# Designing a nanobody against XisI

The target is the XisI protein from a Nostoc species.

Target sequence: MDRVDRYRQNVRDFLENFAADDPEAQLIFDNERDRYLVMHNGWRGEYRIYGCAMQLDLIEGKVWIQHNSTEIFIDRELIGRGVAPQDIVLGFRSPSVRERLAAALLKDVGNKP

Starting nanobody, numbered sequentially along the chain: EVQLLESGGGLVQAGDSLRLSCAASGRSLRYYAMGWFRQAPGKEREFVAAISYNGVNTYYADSVKGRFTISRDNAKNTVYLQMNSLKPEDTAIYYCAATRGAWRSPDEFARLAEYWGQGTQVTVSS

A model of the two together, with the target as the first chain:
Amino acid sequence: MDRVDRYRQNVRDFLENFAADDPEAQLIFDNERDRYLVMHNGWRGEYRIYGCAMQLDLIEGKVWIQHNSTEIFIDRELIGRGVAPQDIVLGFRSPSVRERLAAALLKDVGNKP
Amino acid sequence: EVQLLESGGGLVQAGDSLRLSCAASGRSLRYYAMGWFRQAPGKEREFVAAISYNGVNTYYADSVKGRFTISRDNAKNTVYLQMNSLKPEDTAIYYCAATRGAWRSPDEFARLAEYWGQGTQVTVSS
């Protein structure tokens, strides 16, 4: 299994585990376009619970965290499943913020002996 | 159906310790933040402690900091509250609660809580 196929499996496994045994968590996987979502669709009494909990995409061999309304540390969960940290993109951040974060990591590495 | 069941309450004297447990059934709560709340007669429910889904972050009300410790065992689907140096002011019904939503305050945790236990009584006599 090549790396990108492994990442697809890791993403699907994570989201499936998150939604396990929860009839109000709906998995929506577009395997052809590499879009992987979990939606909350349910009720708390008379209050409607409807919205995206998480969205993960594969784009150009990397895992993009596009949305997270949960308290889950998605990056840590993906790393623990074997996704390389450099292959995780914080898609919920603007491109300029992502560039600053990448520059800060390189500066820290360059400053270490 | 998911149920949270608190246990370990009881009657103790000031200075004693108790350990509360909250066992979940019906579903794994490994992706849930867990919290403890308490309510004394005639008072509003107050936050006691919370722990992130992976146990890395813990949060405490100022009134219990240094005396209470929250922990979890995901293999047992259980969260604990170790209560040391108990005071009469700690007398209350203690409730556990669970949420998967991002929360930034105790009030938000309570609003986002998907599950609540029925509570366990802790009584601390002077």

Every structure and outcome here is a computed prediction, and none comes from an experiment.

1. What happens when the nanobody takes Y31W and Y32G in CDR1, with S52T and N57S in CDR2? Result: this mutant is much less likely to bind, by the model. Of the original residues, Y31 rests against target F14, N17, F18 and I72, while the others only graze the target. The mutant has no reliable pose to explain the drop, and the starting design remains the incumbent.

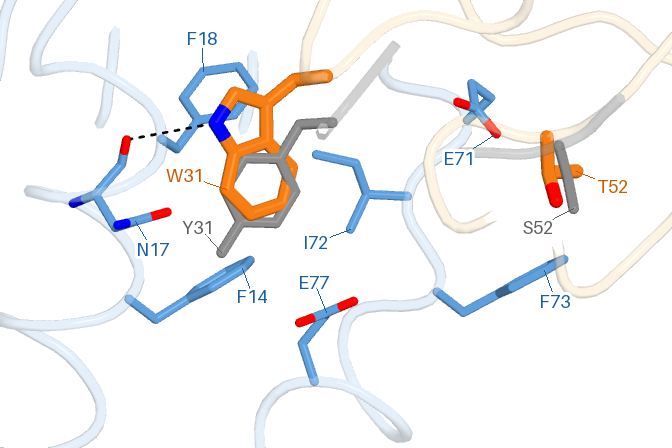
Y31W and S52T near target F14, F18, E71 and F73, with old side chains gray, new ones orange and target residues blue. Each close-up shows one of several predicted models, with close polar atoms joined by dashes; a bond that most other predictions lack is treated as absent in the text.

2. What about Y31W with Y32F and Y53K? Result: predicted binding is again far less likely, and the incumbent stays. The original Y53 in CDR2 lies against target E71, I72, F73 and E77, hydrogen bonding to E77 and the F73 backbone. Lysine may be a poor substitute for that ring, but the model cannot place this mutant with confidence.

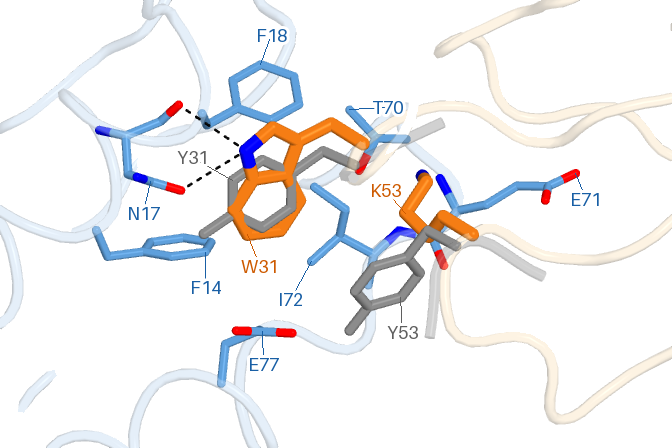
Y31W and Y53K near target F14, F18, E71 and E77.

3. How does Y31W fare alone? Result: the model finds it more likely to bind, and it becomes the incumbent. Tryptophan keeps the tyrosine's contacts, reaches target E77, and hydrogen bonds to both the side chain and backbone of target N17. Its broader ring probably covers this largely hydrophobic patch better. The earlier losses therefore seem to involve the accompanying changes.

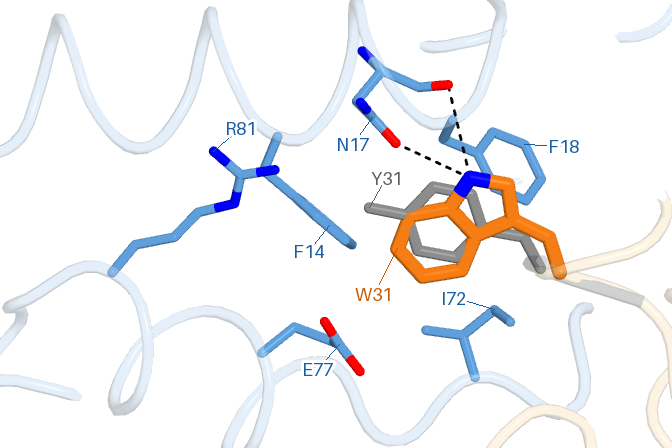
Y31W with target F14, N17, F18, I72 and E77.

4. What do A33S, S52G and L112Y do together? Result: binding becomes less likely in the model, so none is kept. Binder position 33 loses its packing and backbone hydrogen bond with target E71, and Y112 only brushes target R44. Binder W103 gains contacts with E71, but CDR2 loosens: Y53 loses its backbone bond to E71 and N54 leaves target F73. No single change can be blamed.

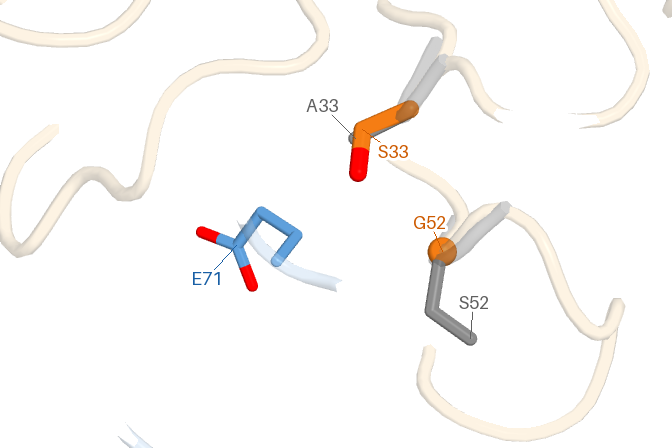
A33S and S52G beside target E71.

5. And S52T, A102G and E114N? Result: the predicted chance of binding is about the same, and the incumbent stands. Binder T52 now rests on target F73, and G102 retains the backbone hydrogen bond to target S69, which needs no side chain. N114 gives up a salt bridge to target R44 but also removes a negative charge near target E24. Gains and losses may cancel.

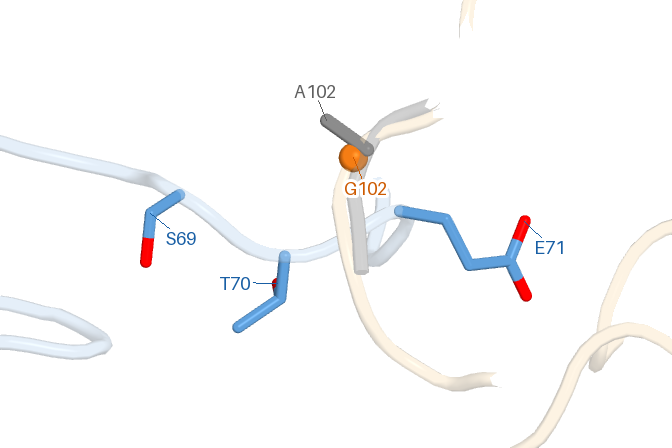
A102G beside target S69, T70 and E71.

6. How does CDR3 respond to R100K, G101L and A110G? Result: this mutant is more likely to bind, by the model, and all its changes carry forward. Binder K100 keeps the salt bridge to target D22, hydrogen bonds to the target F18 backbone, and avoids the arginine's close approach to positively charged target R44. L101 packs against target H40 and I49, where glycine offered no side chain. G110 makes no lasting contact. Better charge placement and added packing are both plausible contributors.

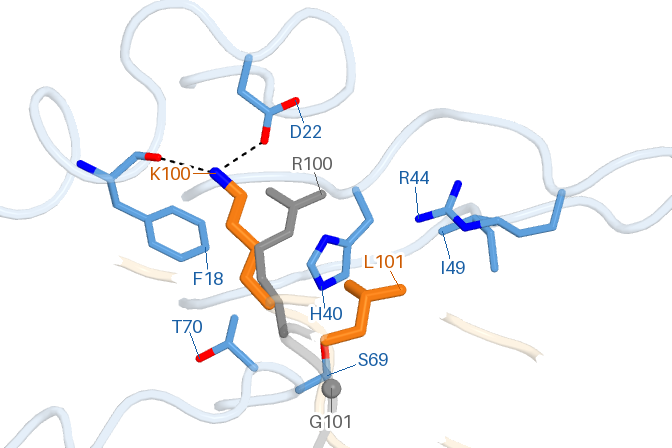
R100K and G101L with target F18, D22, H40, R44 and I49.

7. What follows from R30D, N54R, V56W and L101E? Result: the model rates binding as much less likely, and the changes are dropped. In the incumbent, R30 forms a salt bridge with target E77, which aspartate would be expected to repel. L101E puts a charge where leucine meets target I49. Either could hurt, as could the bulkier CDR2 residues, but there is no dependable pose to check.

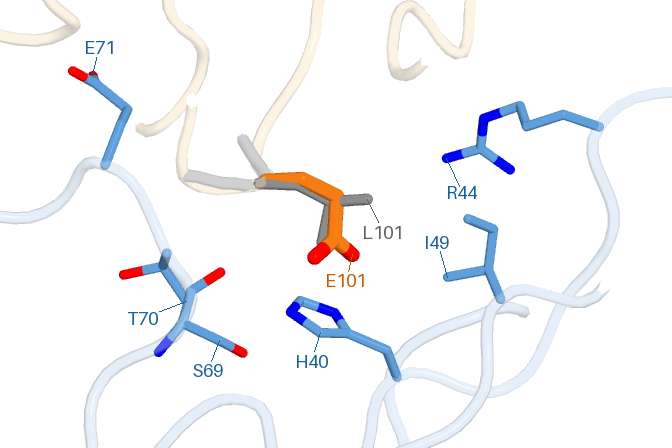
L101E laid onto the earlier design's pose, near target H40, R44, I49 and E71.

8. What does K100H do by itself? Result: it is less likely to bind, by the model, so lysine stays. Histidine packs against target F18 and H40 but loses the D22 salt bridge and the bond to the F18 backbone. Neighbouring binder L101 also slips off target I49. Shorter and mostly uncharged, histidine probably cannot replace lysine's reach toward D22.

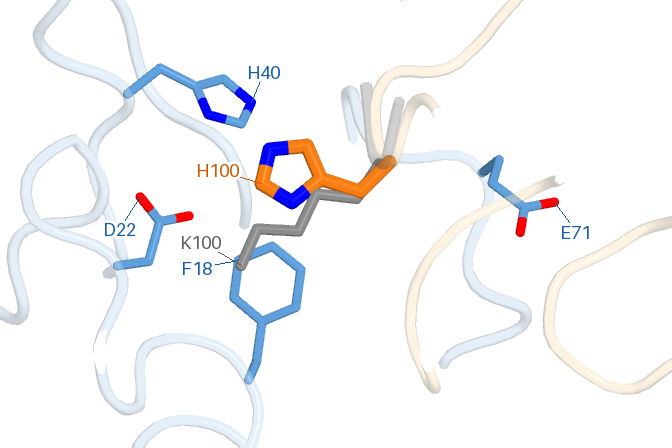
K100H with target F18, D22, H40 and E71.

9. How do A33K, Y53M and L101R compare? Result: the modelled likelihood of binding falls sharply, leaving the incumbent in place. Binder K33 still packs on target E71. R101 gains salt bridges to target D22 and E24, but leaves I49 and sits near the like charge of R44, while binder R27 loses its own bridge to D22. M53 gives up the tyrosine's contacts with target F73 and E77. The new charge pairs apparently do not cover these losses.

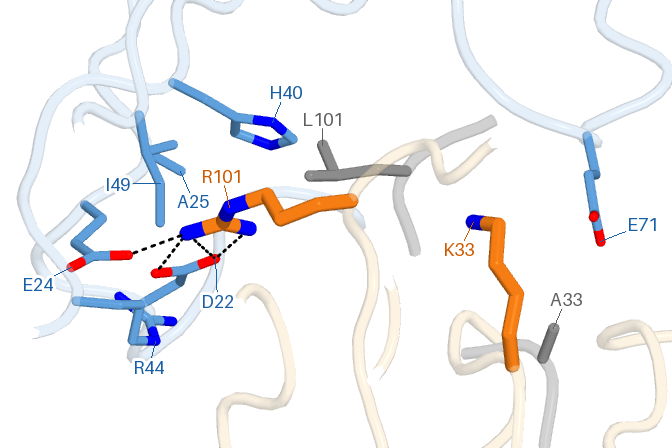
L101R and A33K with target D22, E24, H40, R44 and E71.

10. What comes of A33S, M34R, P106D and E114Q? Result: the model judges this mutant more likely to bind, making it the new incumbent. Binder E114 paired with target R44 but sat near the acidic D22 and E24. Neutral Q114 hydrogen bonds to D22 and packs against E24 and R44, plausibly relieving repulsion. S33 only skims target E71, and R34 and D106 make no stable contact. Binder V56 takes over packing on target F73 from Y53 and N54. The gain belongs to the set as a whole.

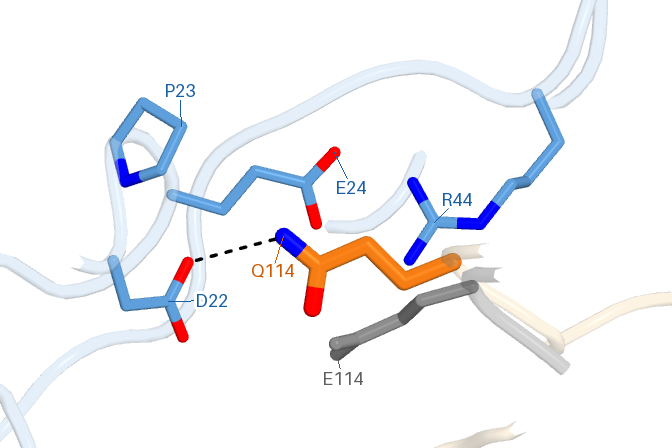
E114Q with target D22, P23, E24 and R44.

11. What if the only change is K100L? Result: predicted binding is less likely, and lysine is retained. Leucine still touches target F18, but can form neither the D22 salt bridge nor the hydrogen bond to the F18 backbone. Together with the histidine mutant, this suggests that the position needs a positive tip as well as packing.

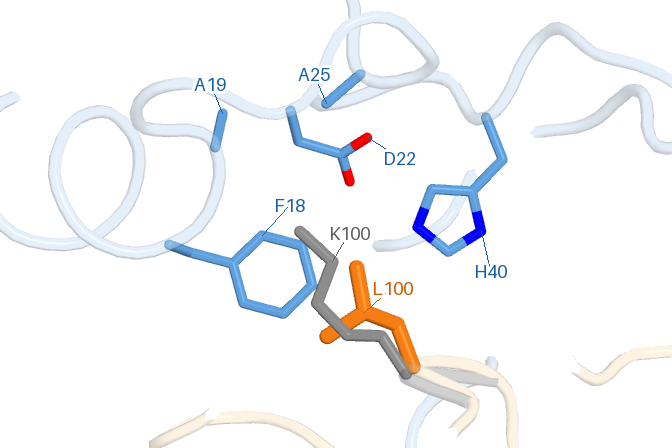
K100L with target F18, D22 and H40.

12. What is the effect of A113W in CDR3? Result: the mutant is less likely to bind, by the model, and is set aside. Alanine's backbone hydrogen bonds to target R44, whereas tryptophan scarcely meets that residue. Binder A102 and W103 also lose their packing on target E71, so the large ring may shift the loop.

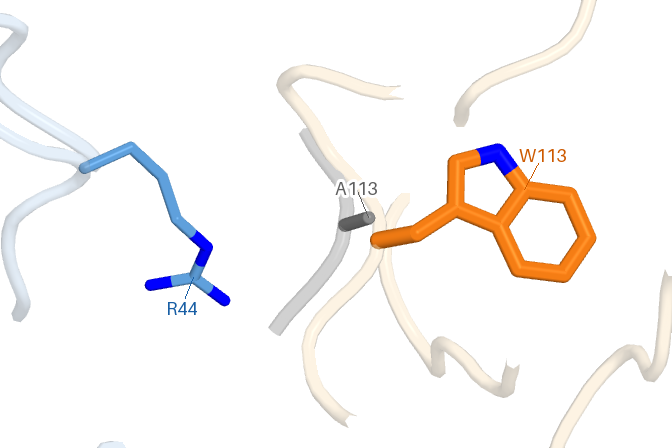
A113W beside target R44.

13. What about V56M, N57D and Y59H in CDR2, along with K100L? Result: the model makes binding far less likely, and the incumbent holds. Binder M56 loses the packing on target F73, D57 only grazes it, and H59 has no lasting contact. L100 again lacks the bridge to target D22. The drop exceeds that for K100L alone, suggesting an added cost from CDR2.

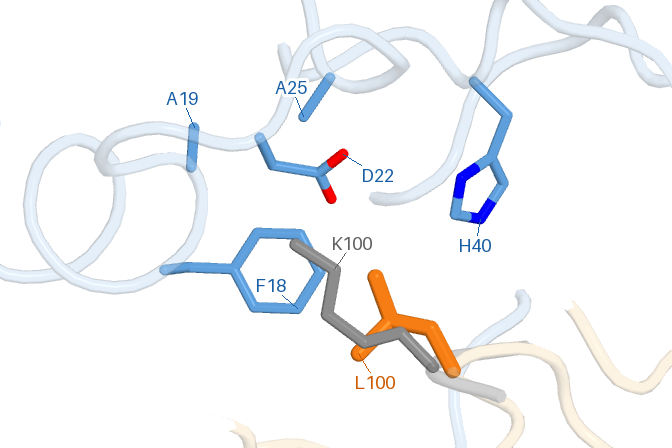
K100L with target F18, A19, D22 and A25.

14. How do R27G, Y53F and V56T fare? Result: this combination is less likely to bind in the model and is not kept. Binder G27 loses the arginine's packing on target D21 and D22 and its bond to the D21 backbone. F53 still lies against target E71 and I72, but without a hydroxyl it drops the hydrogen bonds to E77 and the F73 backbone. T56 leaves F73. Each loss could contribute.

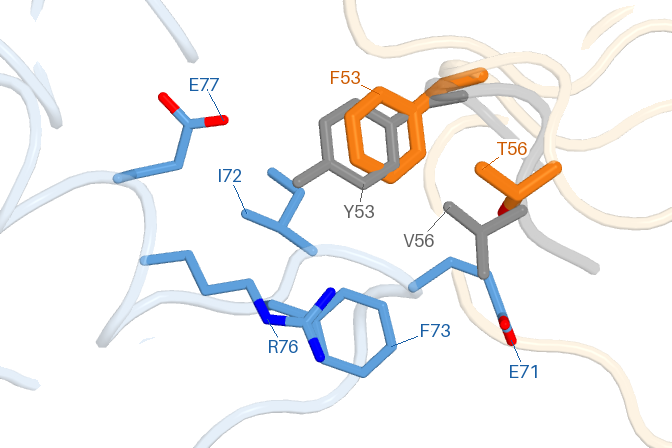
Y53F and V56T near target E71, I72, F73 and E77.

15. What does N57R do alone? Result: by the model, binding is about as likely as before, so asparagine remains. Arginine turns glancing contacts into a salt bridge with target E71 and packing on F73. These new contacts do not explain the flat outcome, though ordering a flexible, charged side chain can cost as much as it returns.

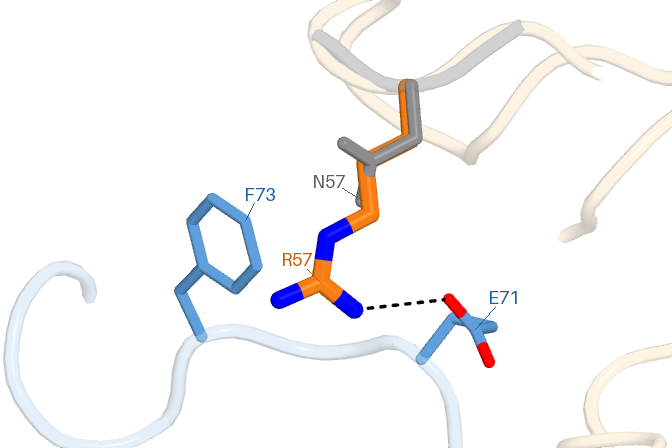
N57R with target E71 and F73.

16. And Q114F? Result: this single change makes predicted binding much less likely, and glutamine stays. Phenylalanine still packs on target R44 but loses the contacts with D22 and E24, and binder L112 loses its backbone bond to R44. Glutamate and asparagine were both tolerated here in earlier designs, so the likely problem is a bulky nonpolar ring among charged residues.

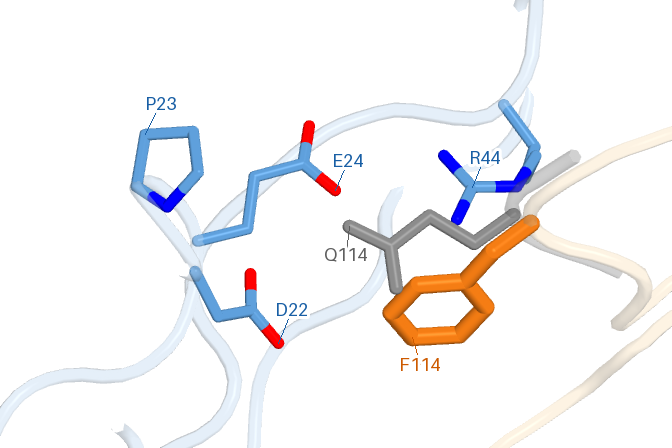
Q114F with target D22, P23, E24 and R44.

17. What happens with L112G? Result: the model sees essentially no difference in the chance of binding, and the incumbent is retained. Glycine makes the same backbone hydrogen bond to target R44 as leucine, with some reshuffling of contacts elsewhere. The leucine side chain appears to add little.

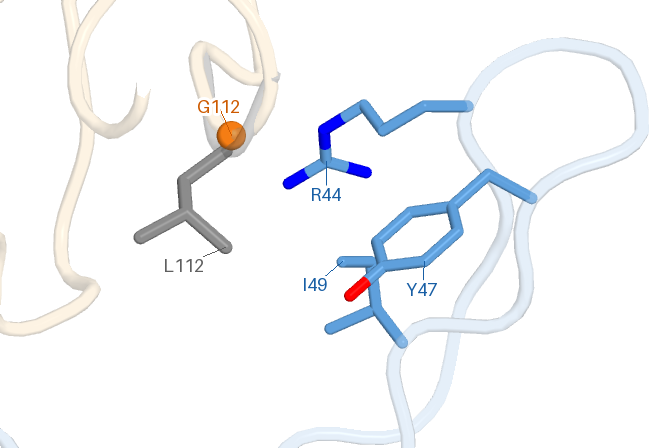
L112G near target R44, Y47 and I49.

18. What do W31Y, K100R, L101W and Q114N do together? Result: the mutant is far less likely to bind, by the model, and is discarded. Binder Y31 loses the hydrogen bonds to target N17, reversing an earlier gain. R100 keeps its bridge to target D22, but W101 trades target I49 for S69, and the shorter N114 reaches neither D22 nor E24. The losses probably add up.

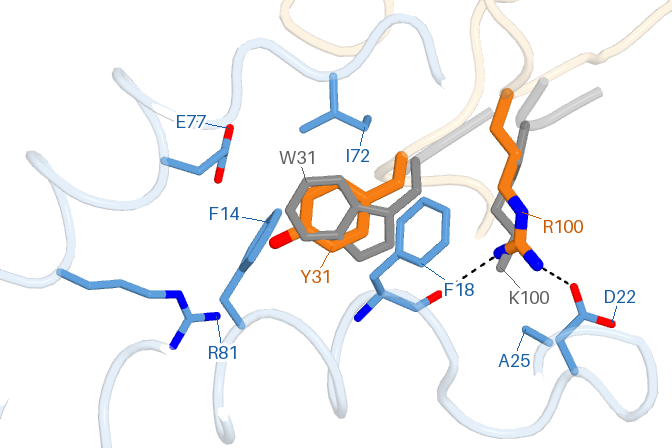
W31Y and K100R with target F14, F18, D22 and I72.

The best design is mutant 10, which carries Y31W, A33S, M34R, R100K, G101L, P106D, A110G and E114Q. The model places it confidently and rates it far more likely to bind than the starting nanobody.

Final sequence: EVQLLESGGGLVQAGDSLRLSCAASGRSLRWYSRGWFRQAPGKEREFVAAISYNGVNTYYADSVKGRFTISRDNAKNTVYLQMNSLKPEDTAIYYCAATKLAWRSDDEFGRLAQYWGQGTQVTVSS

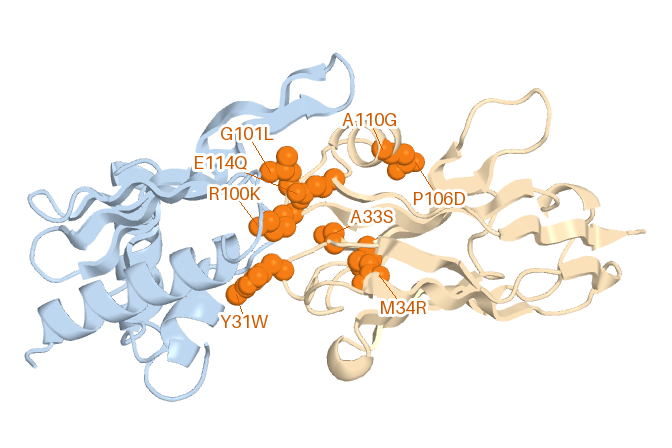
The final complex, with the target pale blue, the binder pale orange and side chains that differ from the start as orange spheres.

What does XisI want from a binder? The predictions favor tryptophan at binder position 31, covering target F14, F18 and I72 while hydrogen bonding to N17. They favor lysine at 100, pairing with target D22, and a neutral, polar glutamine at 114, among target D22, E24 and R44. Position 113 does better with alanine than tryptophan, keeping its backbone bond to R44.

With less certainty, because these positions only changed in groups, they favor leucine at 101 against target H40 and I49, tyrosine at 53 bonding to E77, valine at 56 on F73, and arginines at 27 and 30 beside target D21 and E77, respectively. Binder positions 102 and 112 hydrogen bond through their backbones and tolerate glycine.

The predictions argue against removing the positive charge at 100, placing large rings at 113 or 114, or assuming that an extra salt bridge will improve binding.